A tryptophan sits in the middle of this site on holo-[acyl-carrier-protein] synthase from Bacillaceae, with other aromatic side chains nearby and charged ones around them. Every structure and binding outcome here is computed, and none has been measured.

Target sequence: MIFGCGIDIQEINTIKNIIEKYGERFLTKIYTPGEISYCKRKANYHSYAARWAVKEALFKALGTGIRKKSQFKEAEVVLDPQGKPEISVTGATEEFIQKENLSICVSISHSGNYVVGQVILFFK

Starting binder sequence: DEEEDEEFDDEEFEELKAEIEALISKLDDDDAFIAKWLIDIVKEKFKNGEDYEAVFSDFNAFMSAFPSDDVKDVLKLFLKLLEKA

Structure prediction before any mutation:
Amino acid sequence: MIFGCGIDIQEINTIKNIIEKYGERFLTKIYTPGEISYCKRKANYHSYAARWAVKEALFKALGTGIRKKSQFKEAEVVLDPQGKPEISVTGATEEFIQKENLSICVSISHSGNYVVGQVILFFK
Amino acid sequence: DEEEDEEFDDEEFEELKAEIEALISKLDDDDAFIAKWLIDIVKEKFKNGEDYEAVFSDFNAFMSAFPSDDVKDVLKLFLKLLEKA
């Protein structure tokens, strides 16, 4: 049974312009250290935009109710050994997902200047 | 030929932006920083042709992720001002 779903389409240049304007202070508000390290190694903005889109999609799928400072950083996009994206959660986000006994499915796609992140939360 | 709504909206939008910036000046430094880049993201989304409901949905989800009530109040006012424009 599906608990919730979220989708977010994000223009890469929007994220690029924000990162260029606001710098490391923006990065550390949104991304985990692991995400920043990965995206800097790839040296591109679509990896940042994809992670933004996934985080937005996750919080759309969760709906209302999580009220903690810096909650975007409670979700980390990680790659499995085959390069498939997964979401690792901490803090209040992890507690909610465990309490509700949910699993997280994530998918990412990009074309041109756009990325799409999709998240499905479903009961185990 | 097609009307160019952006000229009329640009001048009105800059007046609304100035009012929002004044409200932001009353926030603490961290909240003001968050509000500024959130507003810039929303502005770029509208400029790129996203409709109000899509942007509003993104904003509501995003506001749930940030705990500061002061930031939320500024952003709610910003959305209301954009809705009137």
């Amino acid at each position: 049974m599906i608990f919730g779903c979220g989708i977010d389409i994000q223009e890469i240049n929007t994220i690029k312009n924000i990162i260029e304007k606001y710098g490391e202070r923006f990065l550390t508000k949104i991304y985990t250290p692991g995400e920043i390290s990965y995206c800097k190694r790839k040296a591109n903005y679509h990896s940042y935009a994809a992670r933004w889109a996934v985080k937005e999609a996750l919080f759309k799928a969760l709906g209302t109710g999580i009220r903690k400072k810096s909650q975007f950083k409670e979700a980390e996009v990680v790659l499995d050994p085959q390069g498939k994206p997964e979401i690792s959660v901490t803090g209040a986000t992890e507690e909610f997902i465990q309490k509700e006994n949910l699993s997280i499915c994530v998918s990412i796609s990009h074309s041109g200047n756009y990325v799409v992140g999709q998240v499905i939360l479903f009961f185990k | 030929d097609e009307e160019e709504d952006e000229e009329f909206d640009d001048e009105e939008f800059e007046e609304l932006k100035a009012e929002i910036e004044a409200l932001i000046s009353k926030l603490d430094d961290d909240d003001a920083f968050i509000a500024k880049w959130l507003i810039d993201i929303v502005k770029e989304k509208f400029k790129n042709g996203e409709d109000y409901e899509a942007v509003f949905s993104d904003f509501n989800a995003f506001m749930s992720a940030f705990p500061s009530d002061d930031v939320k109040d500024v952003l709610k006012l910003f959305l209301k001002l954009l809705e009137k424009a």

That tryptophan is the target's W52. The binder, an 85-residue miniprotein, meets it and its surroundings with its second helix (positions 29 to 48 make the contacts) and its third (58 to 65). Mutations always refer to the binder, and each variant is built on the best design so far, the template.

## Variant 1: F33Q/E44S/A61L

In the template, F33 lies against target Y22, R25 and F26, E44 hydrogen-bonds to target T14 and N17, and A61 touches target K60. Carrying these mutations, the predicted complex appears far less stable. No reliable binding mode emerges. Losing an aromatic ring beside two others is a plausible cause, though the three changes cannot be separated.

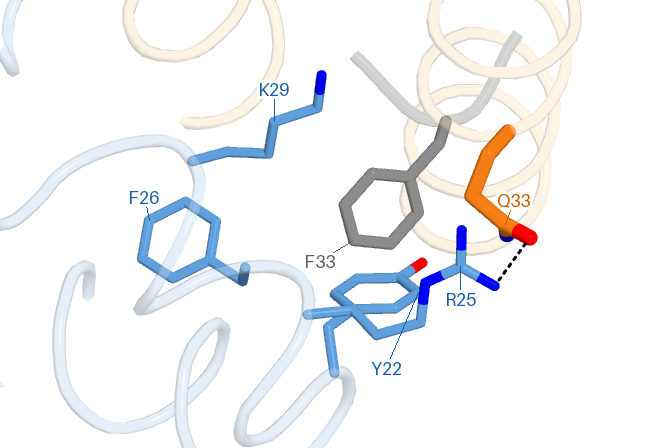
F33Q near target Y22, R25 and F26, with the old side chain gray, the new one orange and target residues blue. In every panel, a dashed line is a polar contact in that particular model; a bond that most other predictions lack is treated as absent in the text.

## Variant 2: E44Q/F62Y/L77Y

E44 sits near the like-charged target E11, F62 rests on target W52 and F72, and L77, on the fourth helix, has no lasting target contact. This variant is predicted to bind about the same, so the template stays. Y62 keeps W52 and adds a hydrogen bond to target E56, while Q44 sheds both the repulsion and its hydrogen bonds. Gains and losses may cancel.

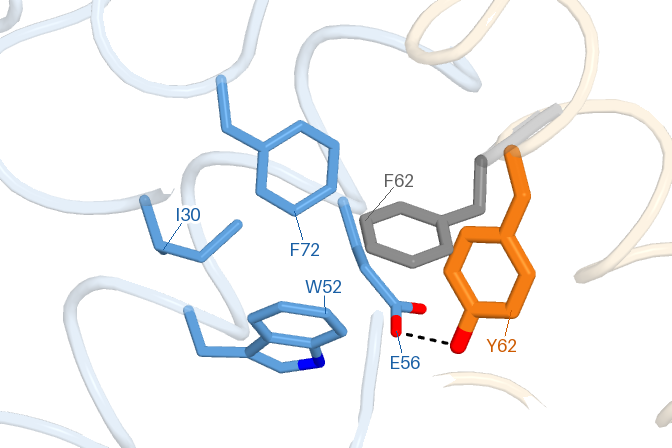
F62Y among target W52, E56 and F72.

## Variant 3: D40F/I41L/A65V

D40 forms a salt bridge with target K21 and a hydrogen bond with Y22. I41 contacts target I18 and W52, and A65 contacts target F59 and F72. The mutant is expected to bind less avidly than the template. F40 spreads over target N17, I18, K21 and Y22, L41 loses I18, and V65 adds target Q71. The extra packing may not repay the lost contacts.

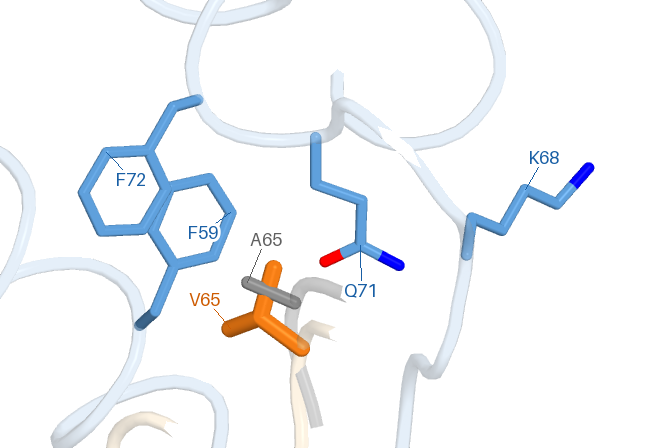
A65V beside target F59, Q71 and F72.

## Variant 4: F33L/E44L/F62K

This variant replaces the rings at 33 and 62, which cover target F26 and W52 respectively, along with the glutamate bonded to target T14. Against the template, it is predicted to bind far more weakly. The binder finds no dependable placement. Removing two aromatic contacts while putting a charge against W52 probably costs too much.

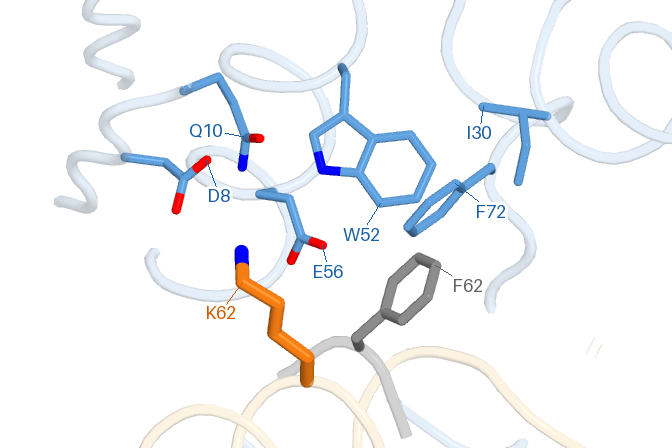
F62K near target W52, E56 and F72.

## Variant 5: K36N/K45R/N48L

K36 leans on target Y22, while K45 and N48 hydrogen-bond to target Q10 and E11, respectively. When these mutations are introduced, predicted binding holds steady, and they are not kept. R45 retains Q10 and forms salt bridges with target D8 and E56, N36 stays on Y22, and L48 merely rests against E11. Arginine seems acceptable here because it preserves a positive charge facing acidic residues.

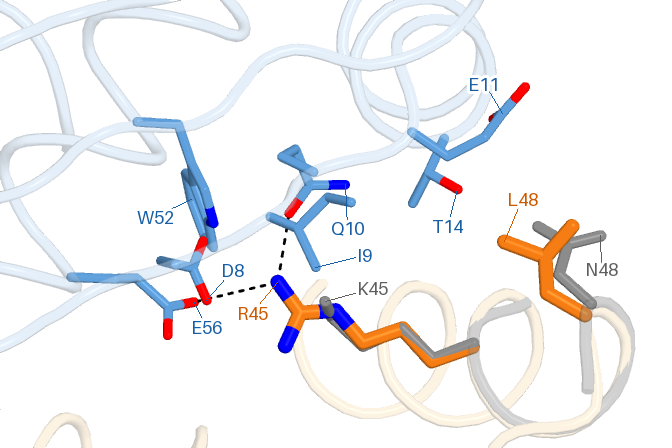
K45R and N48L near target D8, Q10, E11 and E56.

## Variant 6: K36Y/K45F/F66N

Besides the lysines contacting target Y22 and Q10, this variant replaces F66, a loop residue that grazes target I30. The change badly hurts predicted binding. No convincing complex forms. Phenylalanine at 45 offers neither charge nor hydrogen bonds to a polar patch, although the other mutations may contribute.

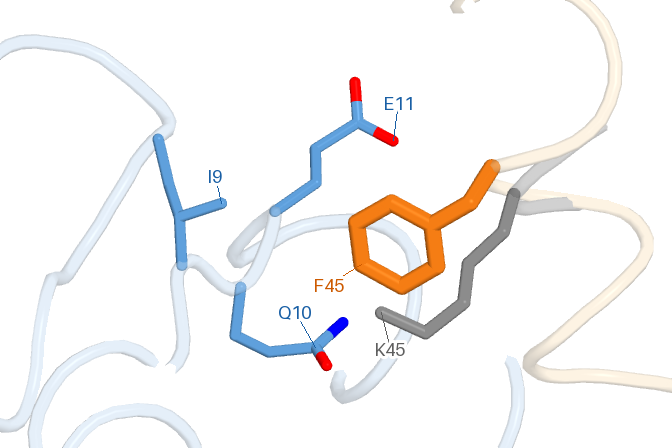
K45F beside target I9, Q10 and E11, with the variant laid onto the earlier design's pose.

## Variant 7: W37F/A65V

W37 fills the space among target Y22, F26, I30 and W52, and A65 offers only a methyl group to target F59 and F72. With both mutations, the modelled complex appears more stable, and it becomes the template. F37 gives up W52 but keeps the other partners and reaches target K29, while V65 adds Q71. The smaller ring may seat the helix more comfortably. A65V also appeared in the unsuccessful variant 3, so either its companions there masked a benefit or W37F supplies the gain here.

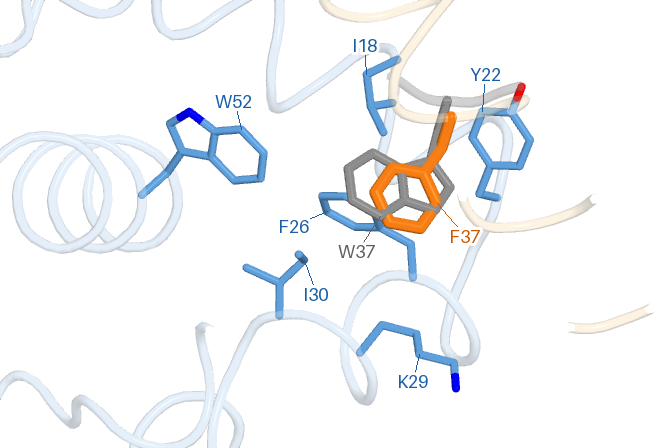
W37F among target Y22, F26, K29, I30 and W52.

## Variant 8: D40S/K45Q

D40 pairs with target K21 and Y22, and K45 with target Q10. This variant is predicted to bind much worse. Its position on the target is left uncertain. Both replacements are polar but neutral, which suggests that charge matters at one or both positions.

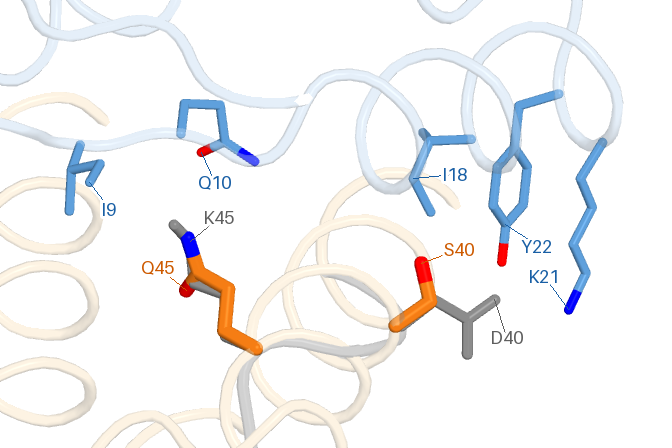
D40S and K45Q near target Q10, K21 and Y22, with the variant laid onto the earlier design's pose.

## Variant 9: A61V/F62Y/S64Q

On the third helix, A61 only brushes target E56 and K60, F62 lies on target W52 and E56, and S64 skims the target loop around G63 and S70. The mutant should, by prediction, bind more avidly, and all three mutations carry forward. V61 contacts target F59, K60 and F72, Y62 hydrogen-bonds to E56, and Q64 reaches the backbone of G63. Elsewhere, binder K45 gains a salt bridge to E56. Larger side chains probably fill gaps the small ones left, though none can be credited alone.

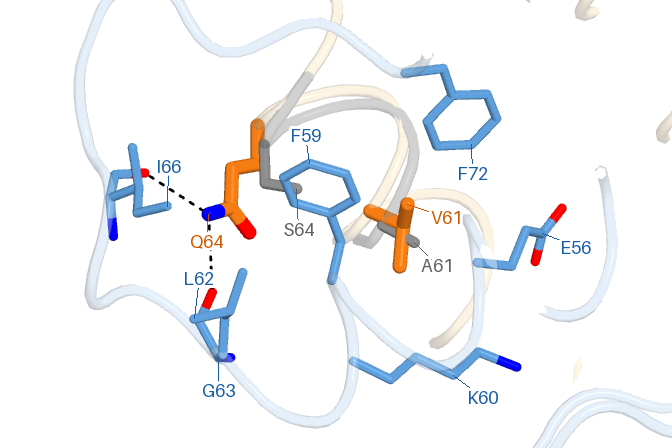
S64Q and A61V near target F59, K60, G63 and F72.

## Variant 10: F33Y/D40I/V65Y

F33 contacts target Y22, R25 and F26, D40 pairs with target K21, and V65 nestles among target F59, S70, Q71 and F72. Compared with the template, the variant is computed to bind far more weakly. Y33 loses F26, I40 trades polar bonds for packing on target I18 and Y22, and Y65 exchanges target Q71 for I66. Added bulk may shift the binder, as its K45 now approaches the like-charged target K60.

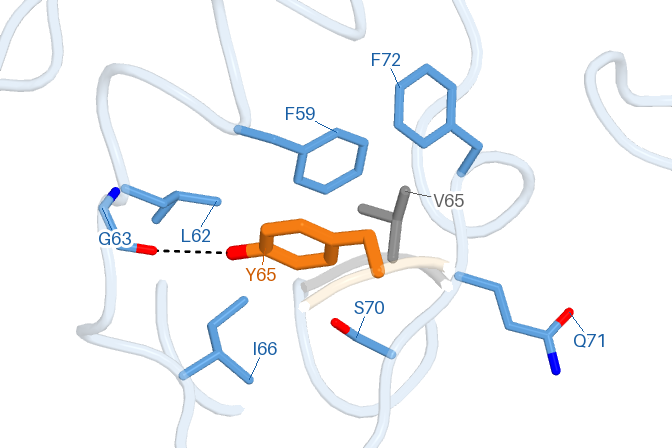
V65Y among target F59, I66, S70 and F72.

## Variant 11: D40E/D58S/K72A

D40 bonds to target K21 and Y22. D58 forms a salt bridge with target K60 but sits near the acidic D8 and E56, and binder K72 has no persistent target contact. When these mutations are introduced, predicted binding improves, giving a new template. S58 hydrogen-bonds to E56, while E40 rests on target I18 without the old salt bridge. Relief of repulsion at 58 is a likely explanation, and the K21 bridge appears dispensable here.

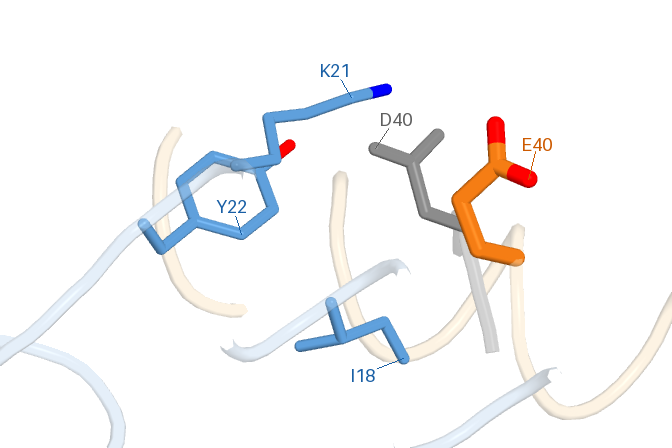
D40E near target I18, K21 and Y22.

## Variant 12: F37Y/N48D/S57I

F37 sits among target I18, Y22, F26 and I30, N48 hydrogen-bonds to target E11 and Y114, and S57 grazes target K60. The change strongly hurts predicted binding. Y37 keeps the same neighbors and I57 leans on K60, but D48 now sets a negative charge beside E11. That repulsion, and a hydroxyl in a largely nonpolar pocket, could both be costly.

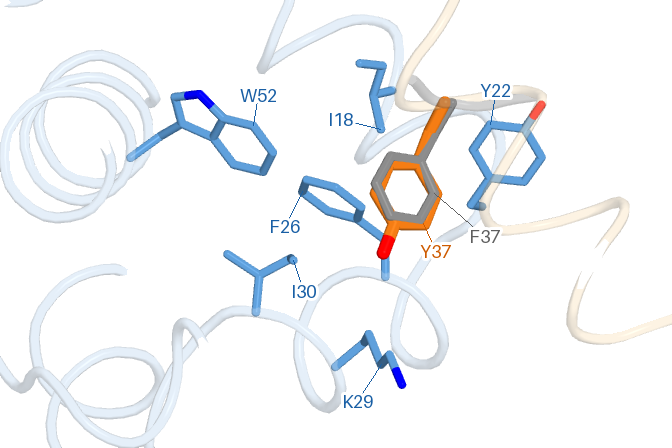
F37Y among target I18, Y22, F26 and I30.

## Variant 13: F33L/V61I

F33 spans target Y22, R25 and F26, and V61 fits among target E56, F59, K60 and F72. Carrying both mutations, the predicted complex appears less stable. L33 misses F26, and I61 loses E56 and F72 despite being larger. Shape seems to matter as much as hydrophobicity.

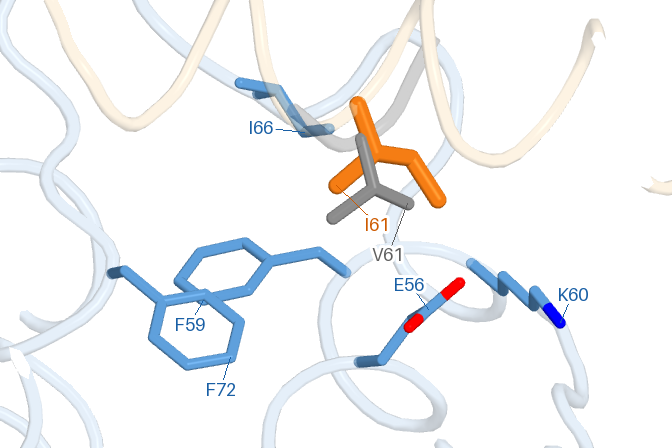
V61I near target E56, F59, K60 and F72.

## Variant 14: E40R/K45G/Q64A

E40 touches target I18, K45 forms salt bridges with target D8 and E56, and Q64 now hydrogen-bonds to target S70 and the K68 backbone. This variant is predicted to bind far worse. No trustworthy arrangement results. It strips out polar anchors on both helices, puts a positive charge near target K21 and introduces a helix-weakening glycine, any of which could be responsible.

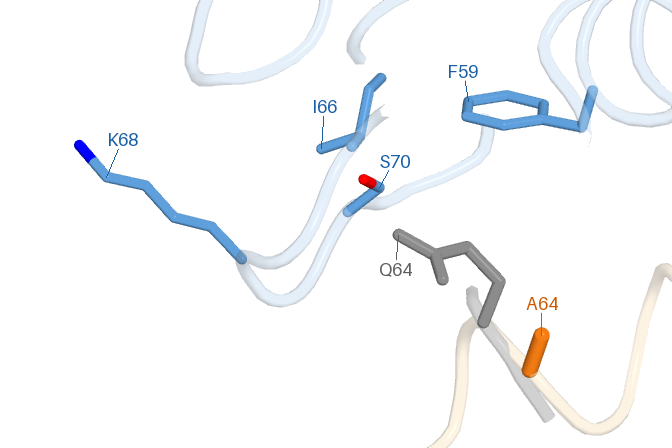
Q64A near target K68 and S70, with the variant laid onto the earlier design's pose.

## Variant 15: D29E/E50H

D29 forms a salt bridge with target R25, and E50, in a loop, lies near the like-charged target D8. The mutant is expected to bind about as the template does, and is set aside. E29 keeps the bridge, while H50 touches target I9 and hydrogen-bonds to E11. The contacts do not explain why these apparent gains bring no benefit.

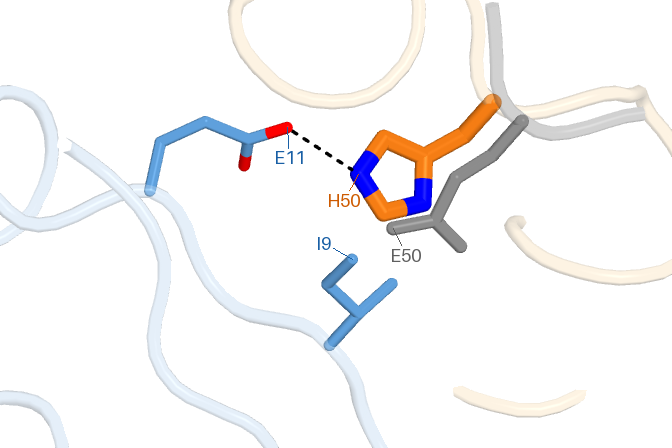
E50H beside target I9 and E11.

## Variant 16: D29N/K36R/F37Y

D29 pairs with target R25, K36 now only brushes target Y22, and F37 occupies the pocket lined by target I18, Y22, F26 and I30. Against the template, the variant is predicted to bind more weakly. N29 swaps the salt bridge for hydrogen bonds, while R36 and Y37 keep their predecessors' contacts. The lost charge may matter, as may the hydroxyl at 37, which variant 12 also carried.

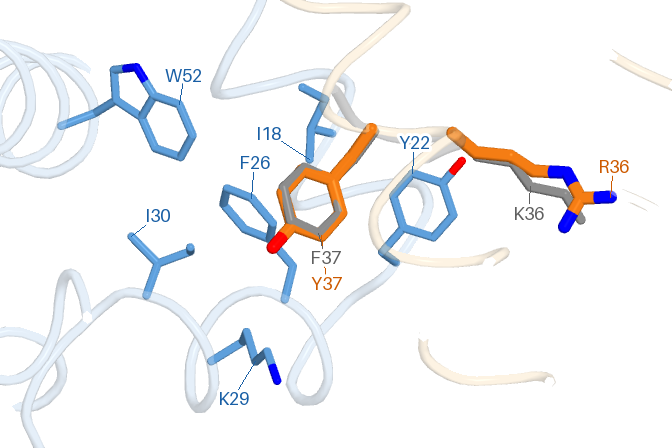
F37Y and K36R near target I18, Y22, F26 and I30.

## What the target wants

The best design is variant 11, which carries W37F/D40E/D58S/A61V/F62Y/S64Q/V65 in place of A65, together with K72A. It is predicted to bind far better than the start, with a confidently modelled interface.

Final binder sequence: DEEEDEEFDDEEFEELKAEIEALISKLDDDDAFIAKFLIEIVKEKFKNGEDYEAVFSSFNVYMQVFPSDDVADVLKLFLKLLEKA

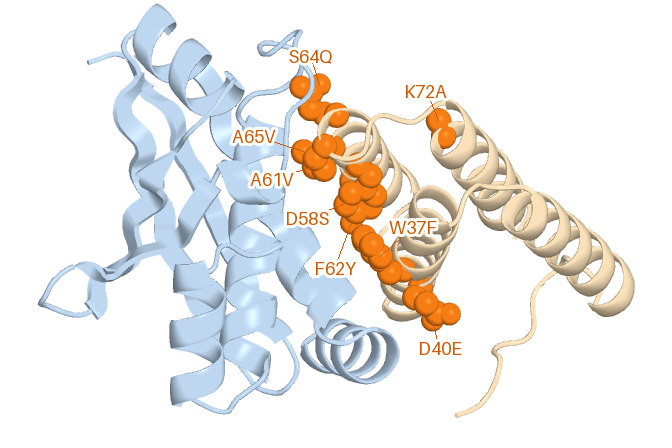
The whole final complex, with the target pale blue, the binder pale orange and side chains that differ from the start as orange spheres.

Because mutations came in groups, each preference is an inference. The predictions favor phenylalanine at binder positions 33 and 37, against target Y22 and F26, with isoleucine at 41 and an aromatic ring at 62 covering target W52. Valines at 61 and 65 suit target F59 and F72.

Around this core, they favor acidic residues at 29 and 30 facing target R25 and K29, and a positive charge at 45 facing target D8 and E56. Neutral hydrogen-bonding side chains suit 48, 58 and 64, reaching target E11, E56 and S70, respectively. Only aspartate and glutamate appear at 40 in well-performing designs, even though the K21 bridge does not survive.

The predictions discourage replacing F33, removing the charge at 45, placing an acid at 48 or a lysine at 62, adding a hydroxyl at 37, and going larger than valine at 61 or 65.